The target is a heavy-metal-associated domain protein from Planctomycetaceae.

Target sequence: MNAALPTLRALCGVFLLTAATTASAAPESPATTAAPAATVITVGEMCGGCVKRIEATLNPVDGIAKVRCDIQKKTVTVWPDPQVKLSPKWLWEAMESIGKTPEKLVGPSGTFTEKPKS

Starting nanobody, numbered sequentially along the chain: EVQLVESGGGLVQPGGSLRLSCTASGMISSIIAMGWYRQAPGNQRELAATIVSLGFTTYADSVKGRFTISRDKNTVYLQMNSLKPEDTAVYYCHLLALSRPSGLRTYWGQGTQVTVSS

Here is the predicted structure of the unmutated complex.
Amino acid sequence: MNAALPTLRALCGVFLLTAATTASAAPESPATTAAPAATVITVGEMCGGCVKRIEATLNPVDGIAKVRCDIQKKTVTVWPDPQVKLSPKWLWEAMESIGKTPEKLVGPSGTFTEKPKS
Amino acid sequence: EVQLVESGGGLVQPGGSLRLSCTASGMISSIIAMGWYRQAPGNQRELAATIVSLGFTTYADSVKGRFTISRDKNTVYLQMNSLKPEDTAVYYCHLLALSRPSGLRTYWGQGTQVTVSS
């Protein structure tokens, strides 16, 4: 007595279209696993001496896991230690102190083209 | 908590000299940079001189050759020679540090007035 129900339940299929599910939306934001949230800082010039100053000043900082400079792209990438949140203002002012004022900073807190407030 | 104690400053004739000092105190694990920014009336605060943890110095073009920054432990000094009227500003001590429990932070002094006038 049950197979006859397919038609009855067919409606259900229909409400399933509701697809219900949802949505289409597989949610996802960044479901990516925890890659450390790097900050990329663009500067006006980058040279070998600049790389040395930047790396020597920032690599030993407790809270920074790694720093990498790219001369062609004129960028500095800063990876924090796990669970550390690096202030974009701090990073901007650190770069100023090294003599490499940023033109742009892109990180977990957003994109900045002037000194961040925090 | 971290505190910056500034001293020096004052009124001097053109061509004269002044020496500023700033001492950082509190629960500081490491100092990444110290230095001074200055703000003349009607202007934005701008970097004048800074020294990073490994001793690299950065100077604004307008003060190169006349100002010398140096650091001894938690105290930074700015020797200002051949002072000009355009050096008139409030000079703010600046600290980039790792502090406990706050982490990587920036700190500012209260400012000290330097006035160069005939």

All structures and binding changes described here come from a structure prediction model and are computed rather than measured.

With L98S and R105G in place, the binder is predicted to outperform the starting design. In CDR3, L98 rests against target D62, whereas S98 has no lasting contact. R105 only grazes target W90, but G105 forms a backbone hydrogen bond to it. That bond may contribute, though the effects of the two changes cannot be separated. This variant becomes the baseline.

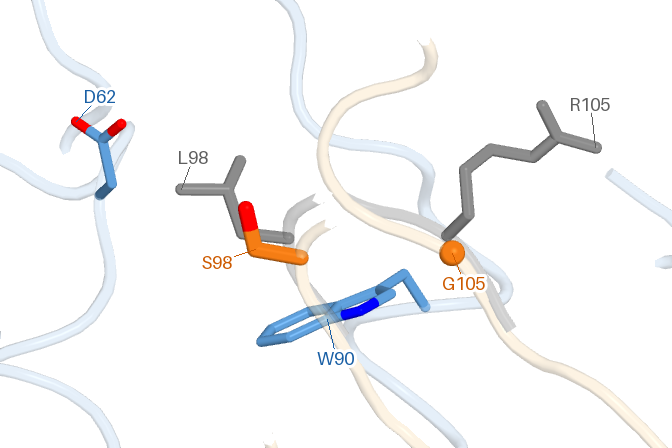
R105G and L98S near target D62 and W90, with old side chains in gray, new ones in orange and target residues in blue. Here and below, any dashes link polar atoms that lie close in one sampled model; some don't hold up in repeat predictions, and the text doesn't count them.

The CDR2 variant V52I, L54G, F56N, T57P is a large predicted regression from the baseline. Binder V52 fits against target T57, S97 and I98; the longer isoleucine trades T57 for R53. G54 loses the leucine's contact with target A56, N56 still meets target R53, and P57 gives up a faint contact with that arginine. Binder L104 reaches target L86, but the hydrogen bonds from binder T50 to target S97 and binder T106 to target E93 disappear, suggesting a disturbance beyond the loop.

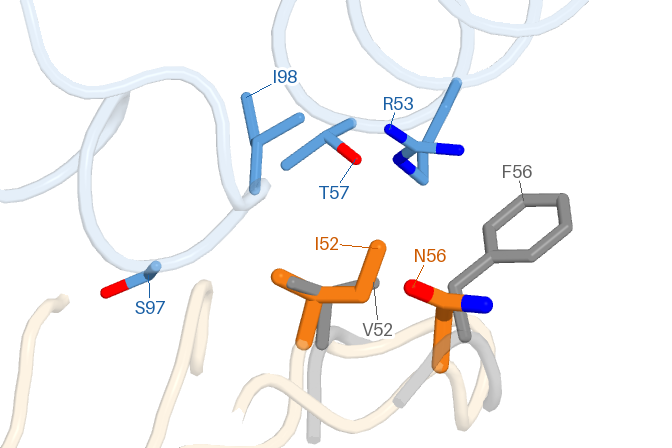
V52I and F56N beside target R53, T57, S97 and I98.

Introducing L104M gives no appreciable shift in predicted binding. The CDR3 leucine lies against target V61 and W90, while the more flexible methionine finds no stable partner. New contacts from the backbone of binder A97 to target W90 and from binder R100 to target D62 may offset the loss. The baseline keeps L104.

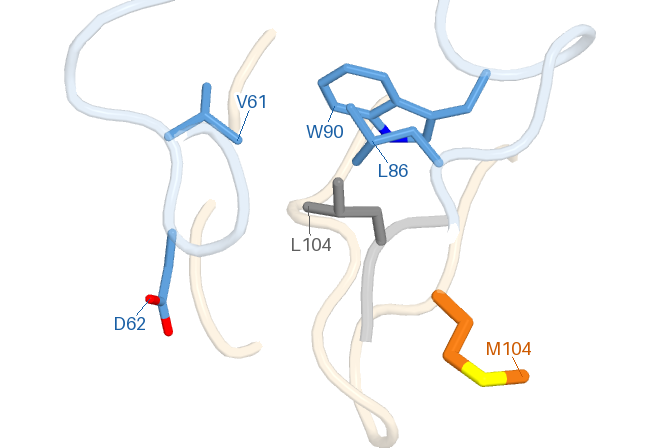
L104M with target V61, D62, L86 and W90.

T106S yields a better binder in the prediction. The CDR3 threonine presses against target W90 and E93 and hydrogen-bonds to E93; serine keeps only the bond. The hydroxyl thus appears to be the useful part, although the contacts do not show why removing the methyl group helps. S106 joins the baseline.

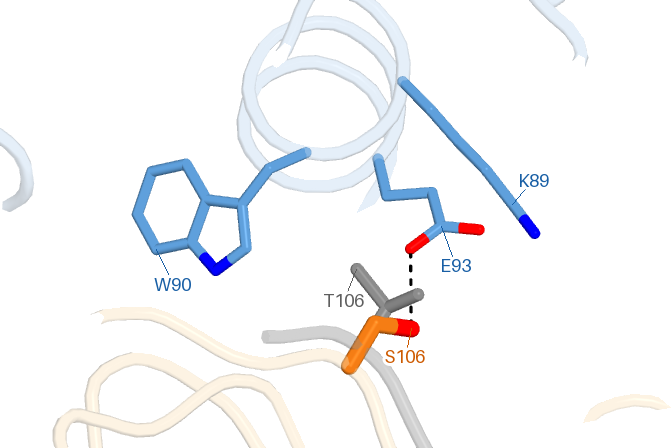
T106S next to target K89, W90 and E93.

With T50V and H94Q on the binder, predicted binding is far down against the baseline. T50 in CDR2 hydrogen-bonds to the backbone of target S97. Valine has a similar shape and still touches S97, but has no hydroxyl to make the bond. In CDR3, H94 sits against target E93, whereas glutamine only brushes E93 and S97. Binder V52 also loses target I98. Either change could be responsible.

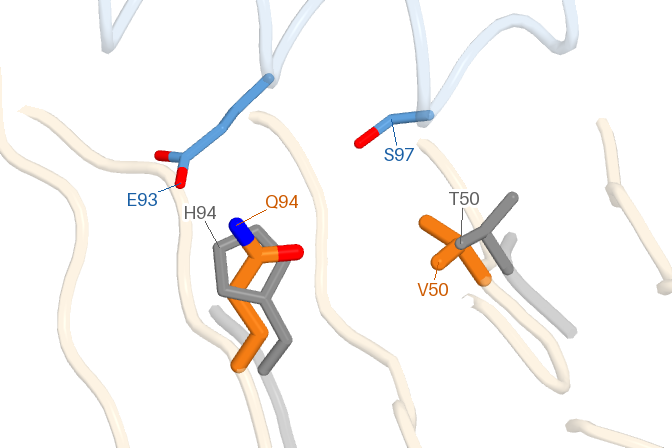
T50V and H94Q facing target E93 and S97.

The model suggests that L54V, F56I, L96G and G105L together leave affinity much lower than before. It cannot place this variant reliably, so the new contacts are unknown. In the baseline, L54 and F56 meet target A56 and R53, G105 bonds to target W90, and L96 in CDR3 spans target W90, E93 and A94. Stripping away that leucine side chain is one plausible cause.

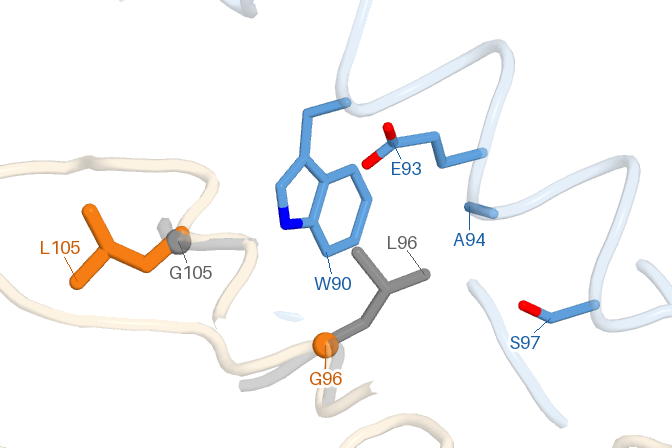
L96G and G105L laid onto the earlier pose, with target W90, E93, A94 and S97.

Carrying T50I, L54I, T58I and L104H, the binder is predicted to underperform the baseline by a wide margin. Again, no dependable binding arrangement emerges. The isoleucines at 50 and 58 remove hydroxyls from residues that hydrogen-bond to target S97 and R53, respectively. L54I reshapes the contact with target A56, and L104H offers a polar ring to the nonpolar surface of target V61 and W90. Any of these could contribute.

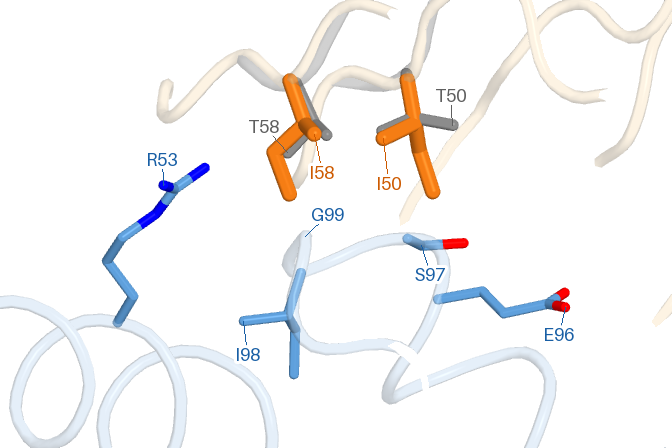
T58I and T50I superimposed on the earlier pose, with target R53, E96, S97, I98 and G99.

The pairing of L104M with G105P is a steep predicted step back from the baseline. M104 loses the leucine's hold on target V61 and W90. P105 touches W90, but the backbone hydrogen bond is gone. The binder shifts, separating its framework Y37 from target E96 and its T50 from target S97. Since L104M alone is about neutral, the likelier cause is proline, which stiffens the backbone and has no amide hydrogen to donate.

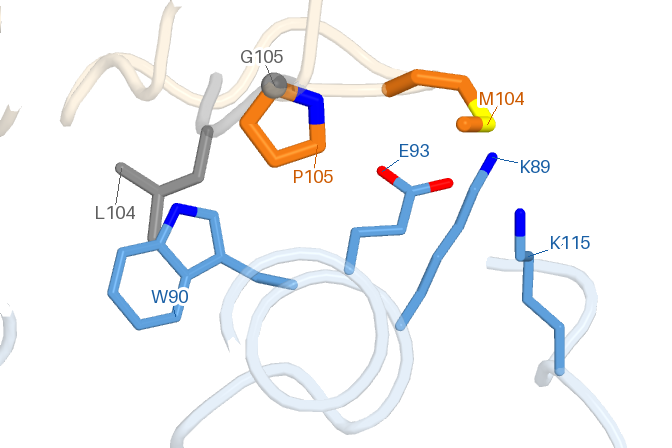
L104M and G105P, with the old binder laid onto the new pose, near target K89, W90, E93 and K115.

Introducing A97Y, S98Y, G105N and S106N into CDR3 brings a decline in predicted binding. Y97, like alanine, only skims target W90, and Y98 turns a faint contact with target D62 into a fuller one. N105 and N106 retain the hydrogen bonds to target W90 and E93, and binder I32 gains target V61. These contacts do not account for the decline.

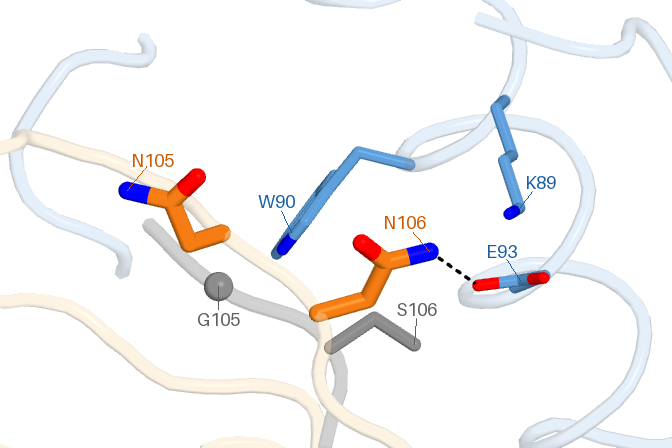
S106N and G105N alongside target K89, W90 and E93.

V52T, S53M, F56A and T57S make a much worse binder in the prediction. T52 retains only slight contact with target T57 and S97 and loses I98. M53 and S57 give up marginal contacts with target T57 and R53, respectively. A56 on the binder still reaches target R53, but with far less surface than phenylalanine offers. Thinner packing across CDR2 may explain the result, despite a new contact between binder I32 and target V61.

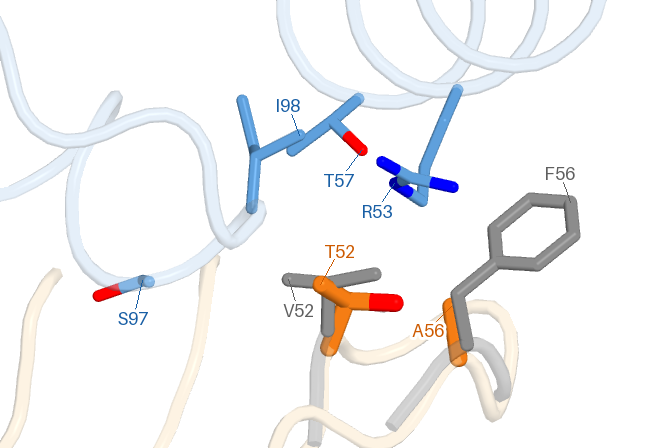
V52T and F56A with target R53, T57, S97 and I98.

With G105R and S106T on the binder, restoring both starting residues, predicted binding falls sharply below the baseline. The hydrogen bonds to target W90 and E93 persist, and T106 again leans on E93. Binder I32 and A97 even gain contacts with target V61 and W90, respectively. The direction agrees with the earlier preference for S106, but the contacts do not explain the size of the drop.

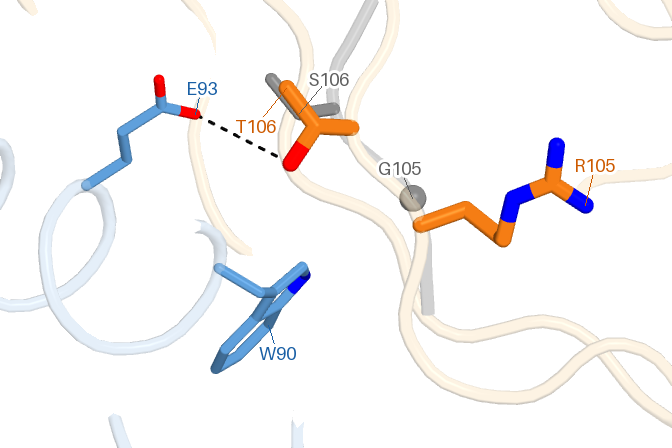
S106T and G105R beside target W90 and E93.

The model suggests that I32W, T50Y, S53Q and L96W leave affinity far lower than the baseline's, and it finds no convincing placement for the variant. I32 in CDR1 and L96 both lie against target W90 in the baseline, so two tryptophans could crowd that surface. Tyrosine is probably too long to reproduce the bond from T50 to target S97, while S53 has only a slight contact with target T57 to lose.

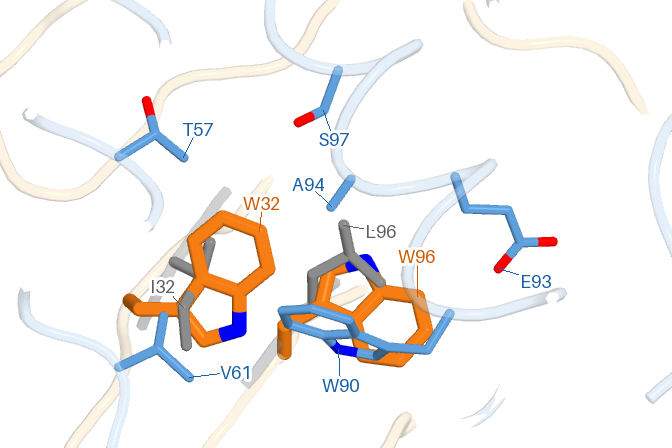
L96W and I32W with target T57, V61, W90, E93, A94 and S97.

With S53G, F56S, T58I and L104F in place, the binder is predicted to fall far short of the baseline. F104 leaves target V61 and spreads over G63, V84, L86 and W90. CDR3 also gains a backbone bond from A97 to target W90 and a salt bridge from R100 to target D62. In CDR2, G53 still grazes target T57, S56 barely reaches target R53, and I58 lies against target R53 and I98 without the threonine's hydrogen bond. Binder Y37, T50 and L54 lose their links to target E96, the S97 backbone and A56, respectively. These losses appear to outweigh the gains in CDR3.

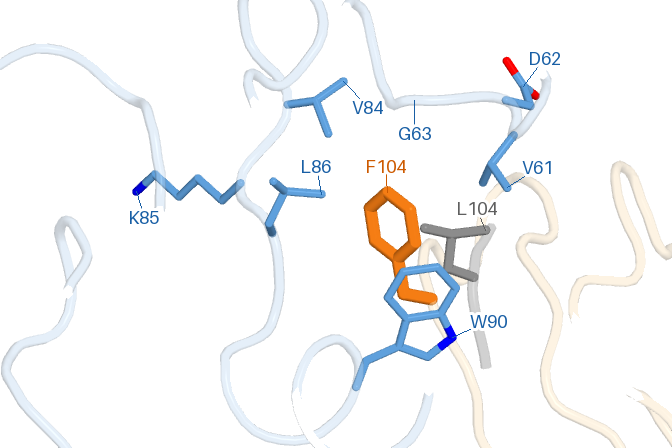
L104F among target V61, D62, G63, V84, K85, L86 and W90.

The combination L54V, A97F, L104M, G105R is a predicted improvement on the baseline. V54 preserves the contact with target A56. F97 replaces a slight touch on target W90 with a backbone hydrogen bond, and R105 keeps its own. M104 leaves target V61 and settles against G63, I64, L86 and W90, a largely nonpolar patch suited to methionine. Binder S98 now bonds to the backbone of target D62, and binder I32 meets target V61. L104M is neutral alone and G105R appears earlier in a poorer variant, so the benefit probably depends on context. All four changes enter the baseline.

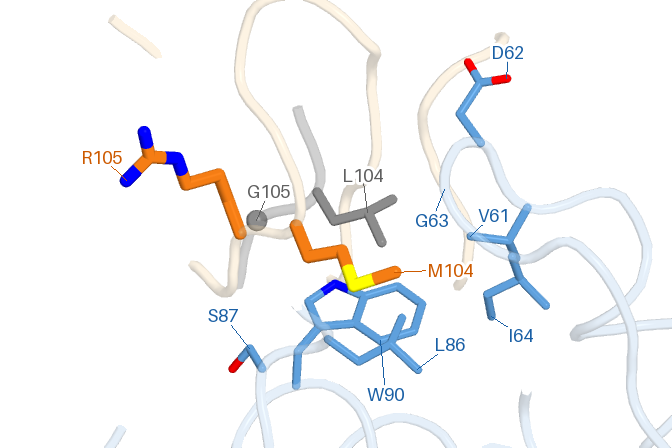
L104M and G105R with target V61, D62, G63, I64, L86, S87 and W90.

Introducing T57L and S98N leaves predicted binding essentially unmoved. L57 keeps the bond to target R53, which uses the binder's main chain, and N98 bonds to the target D62 backbone as serine does. Binder F56, T58 and R100 gain contacts with target A56, I98 and D62, respectively, while binder Y37 loses target E96 and binder V52 loses target T57 and S97. The exchanges seem to balance, and the baseline stands.

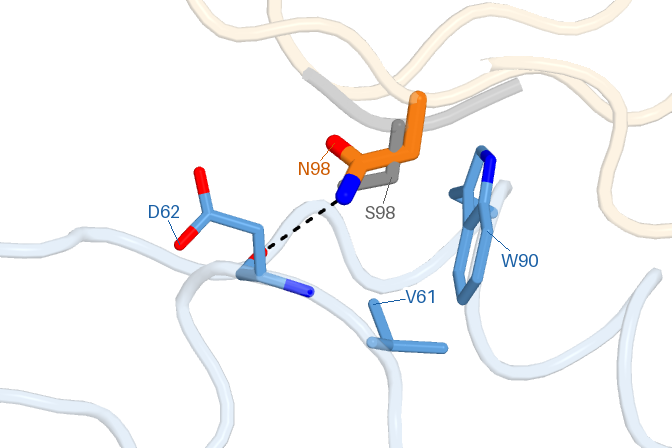
S98N near target V61, D62 and W90.

F56Y makes little difference to predicted binding. Phenylalanine lies along target K52 and R53; tyrosine keeps R53 alone, and binder R100 adds a backbone bond to target D62. Either ring can cover the arginine side chain, and the added hydroxyl brings no evident benefit. F56 stays.

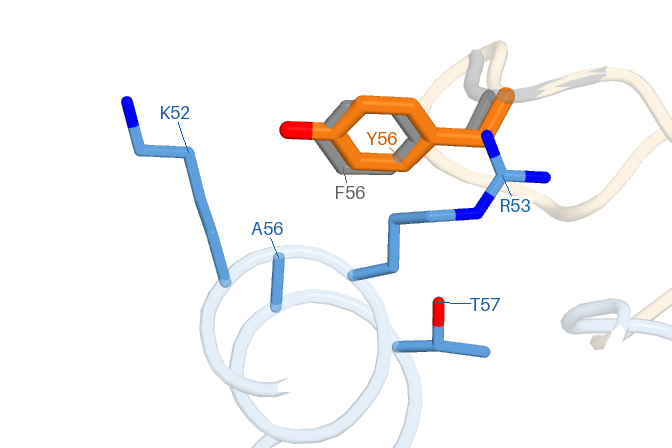
F56Y against target K52, R53, A56 and T57.

With I32V and V52T on the binder, predicted binding is about flat against the baseline. V32 still reaches target V61 and W90. T52, close to valine in shape, retains target T57 and I98 but loses S97. This tolerance suggests that V52T is not the sole cause of the earlier loss in CDR2. Neither change is kept.

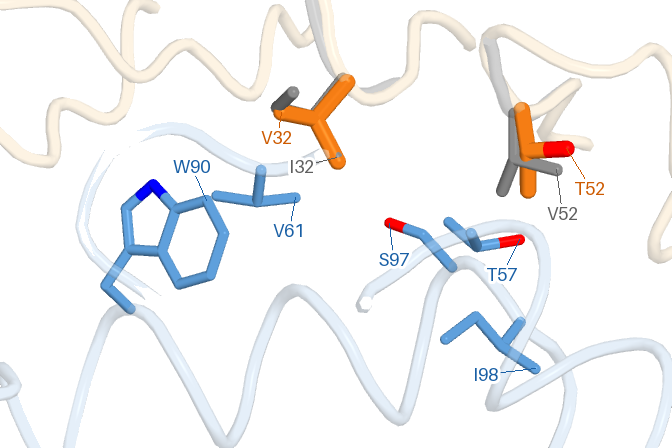
V52T and I32V with target T57, V61, W90, S97 and I98.

The best design overall carries L54V, A97F, L98S, L104M and T106S, with position 105 back at its original arginine. It is predicted to bind far better than the starting nanobody, with a confidently modelled interface.

Final sequence: EVQLVESGGGLVQPGGSLRLSCTASGMISSIIAMGWYRQAPGNQRELAATIVSVGFTTYADSVKGRFTISRDKNTVYLQMNSLKPEDTAVYYCHLLFSSRPSGMRSYWGQGTQVTVSS

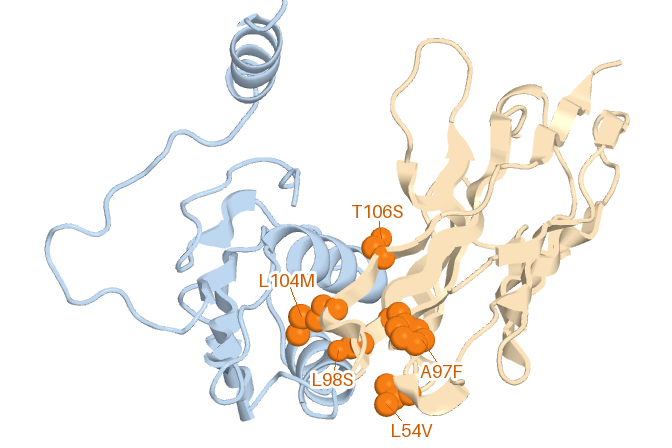
The final complex, with the target in pale blue, the binder in pale orange and side chains that differ from the start as orange spheres.

Around target W90, the predictions favor medium-sized nonpolar side chains at binder positions 32, 96 and 104, with M104 extending to target I64 and L86, plus backbone hydrogen bonds from 97 and 105. Target E93 is met by binder H94 and, preferably, serine at 106. A small polar residue at 98 suits the target D62 backbone.

In CDR2, the predictions favor threonines at 50 and 58 for hydrogen bonds to target S97 and R53, a compact branched residue at 52, a modest aliphatic one at 54 for target A56, and an aromatic ring at 56 over target R53. They disfavor replacing those threonines with nonpolar residues, removing the ring at 56, placing proline at 105, and putting glycine or tryptophan at 96, although each of these is seen only alongside other changes.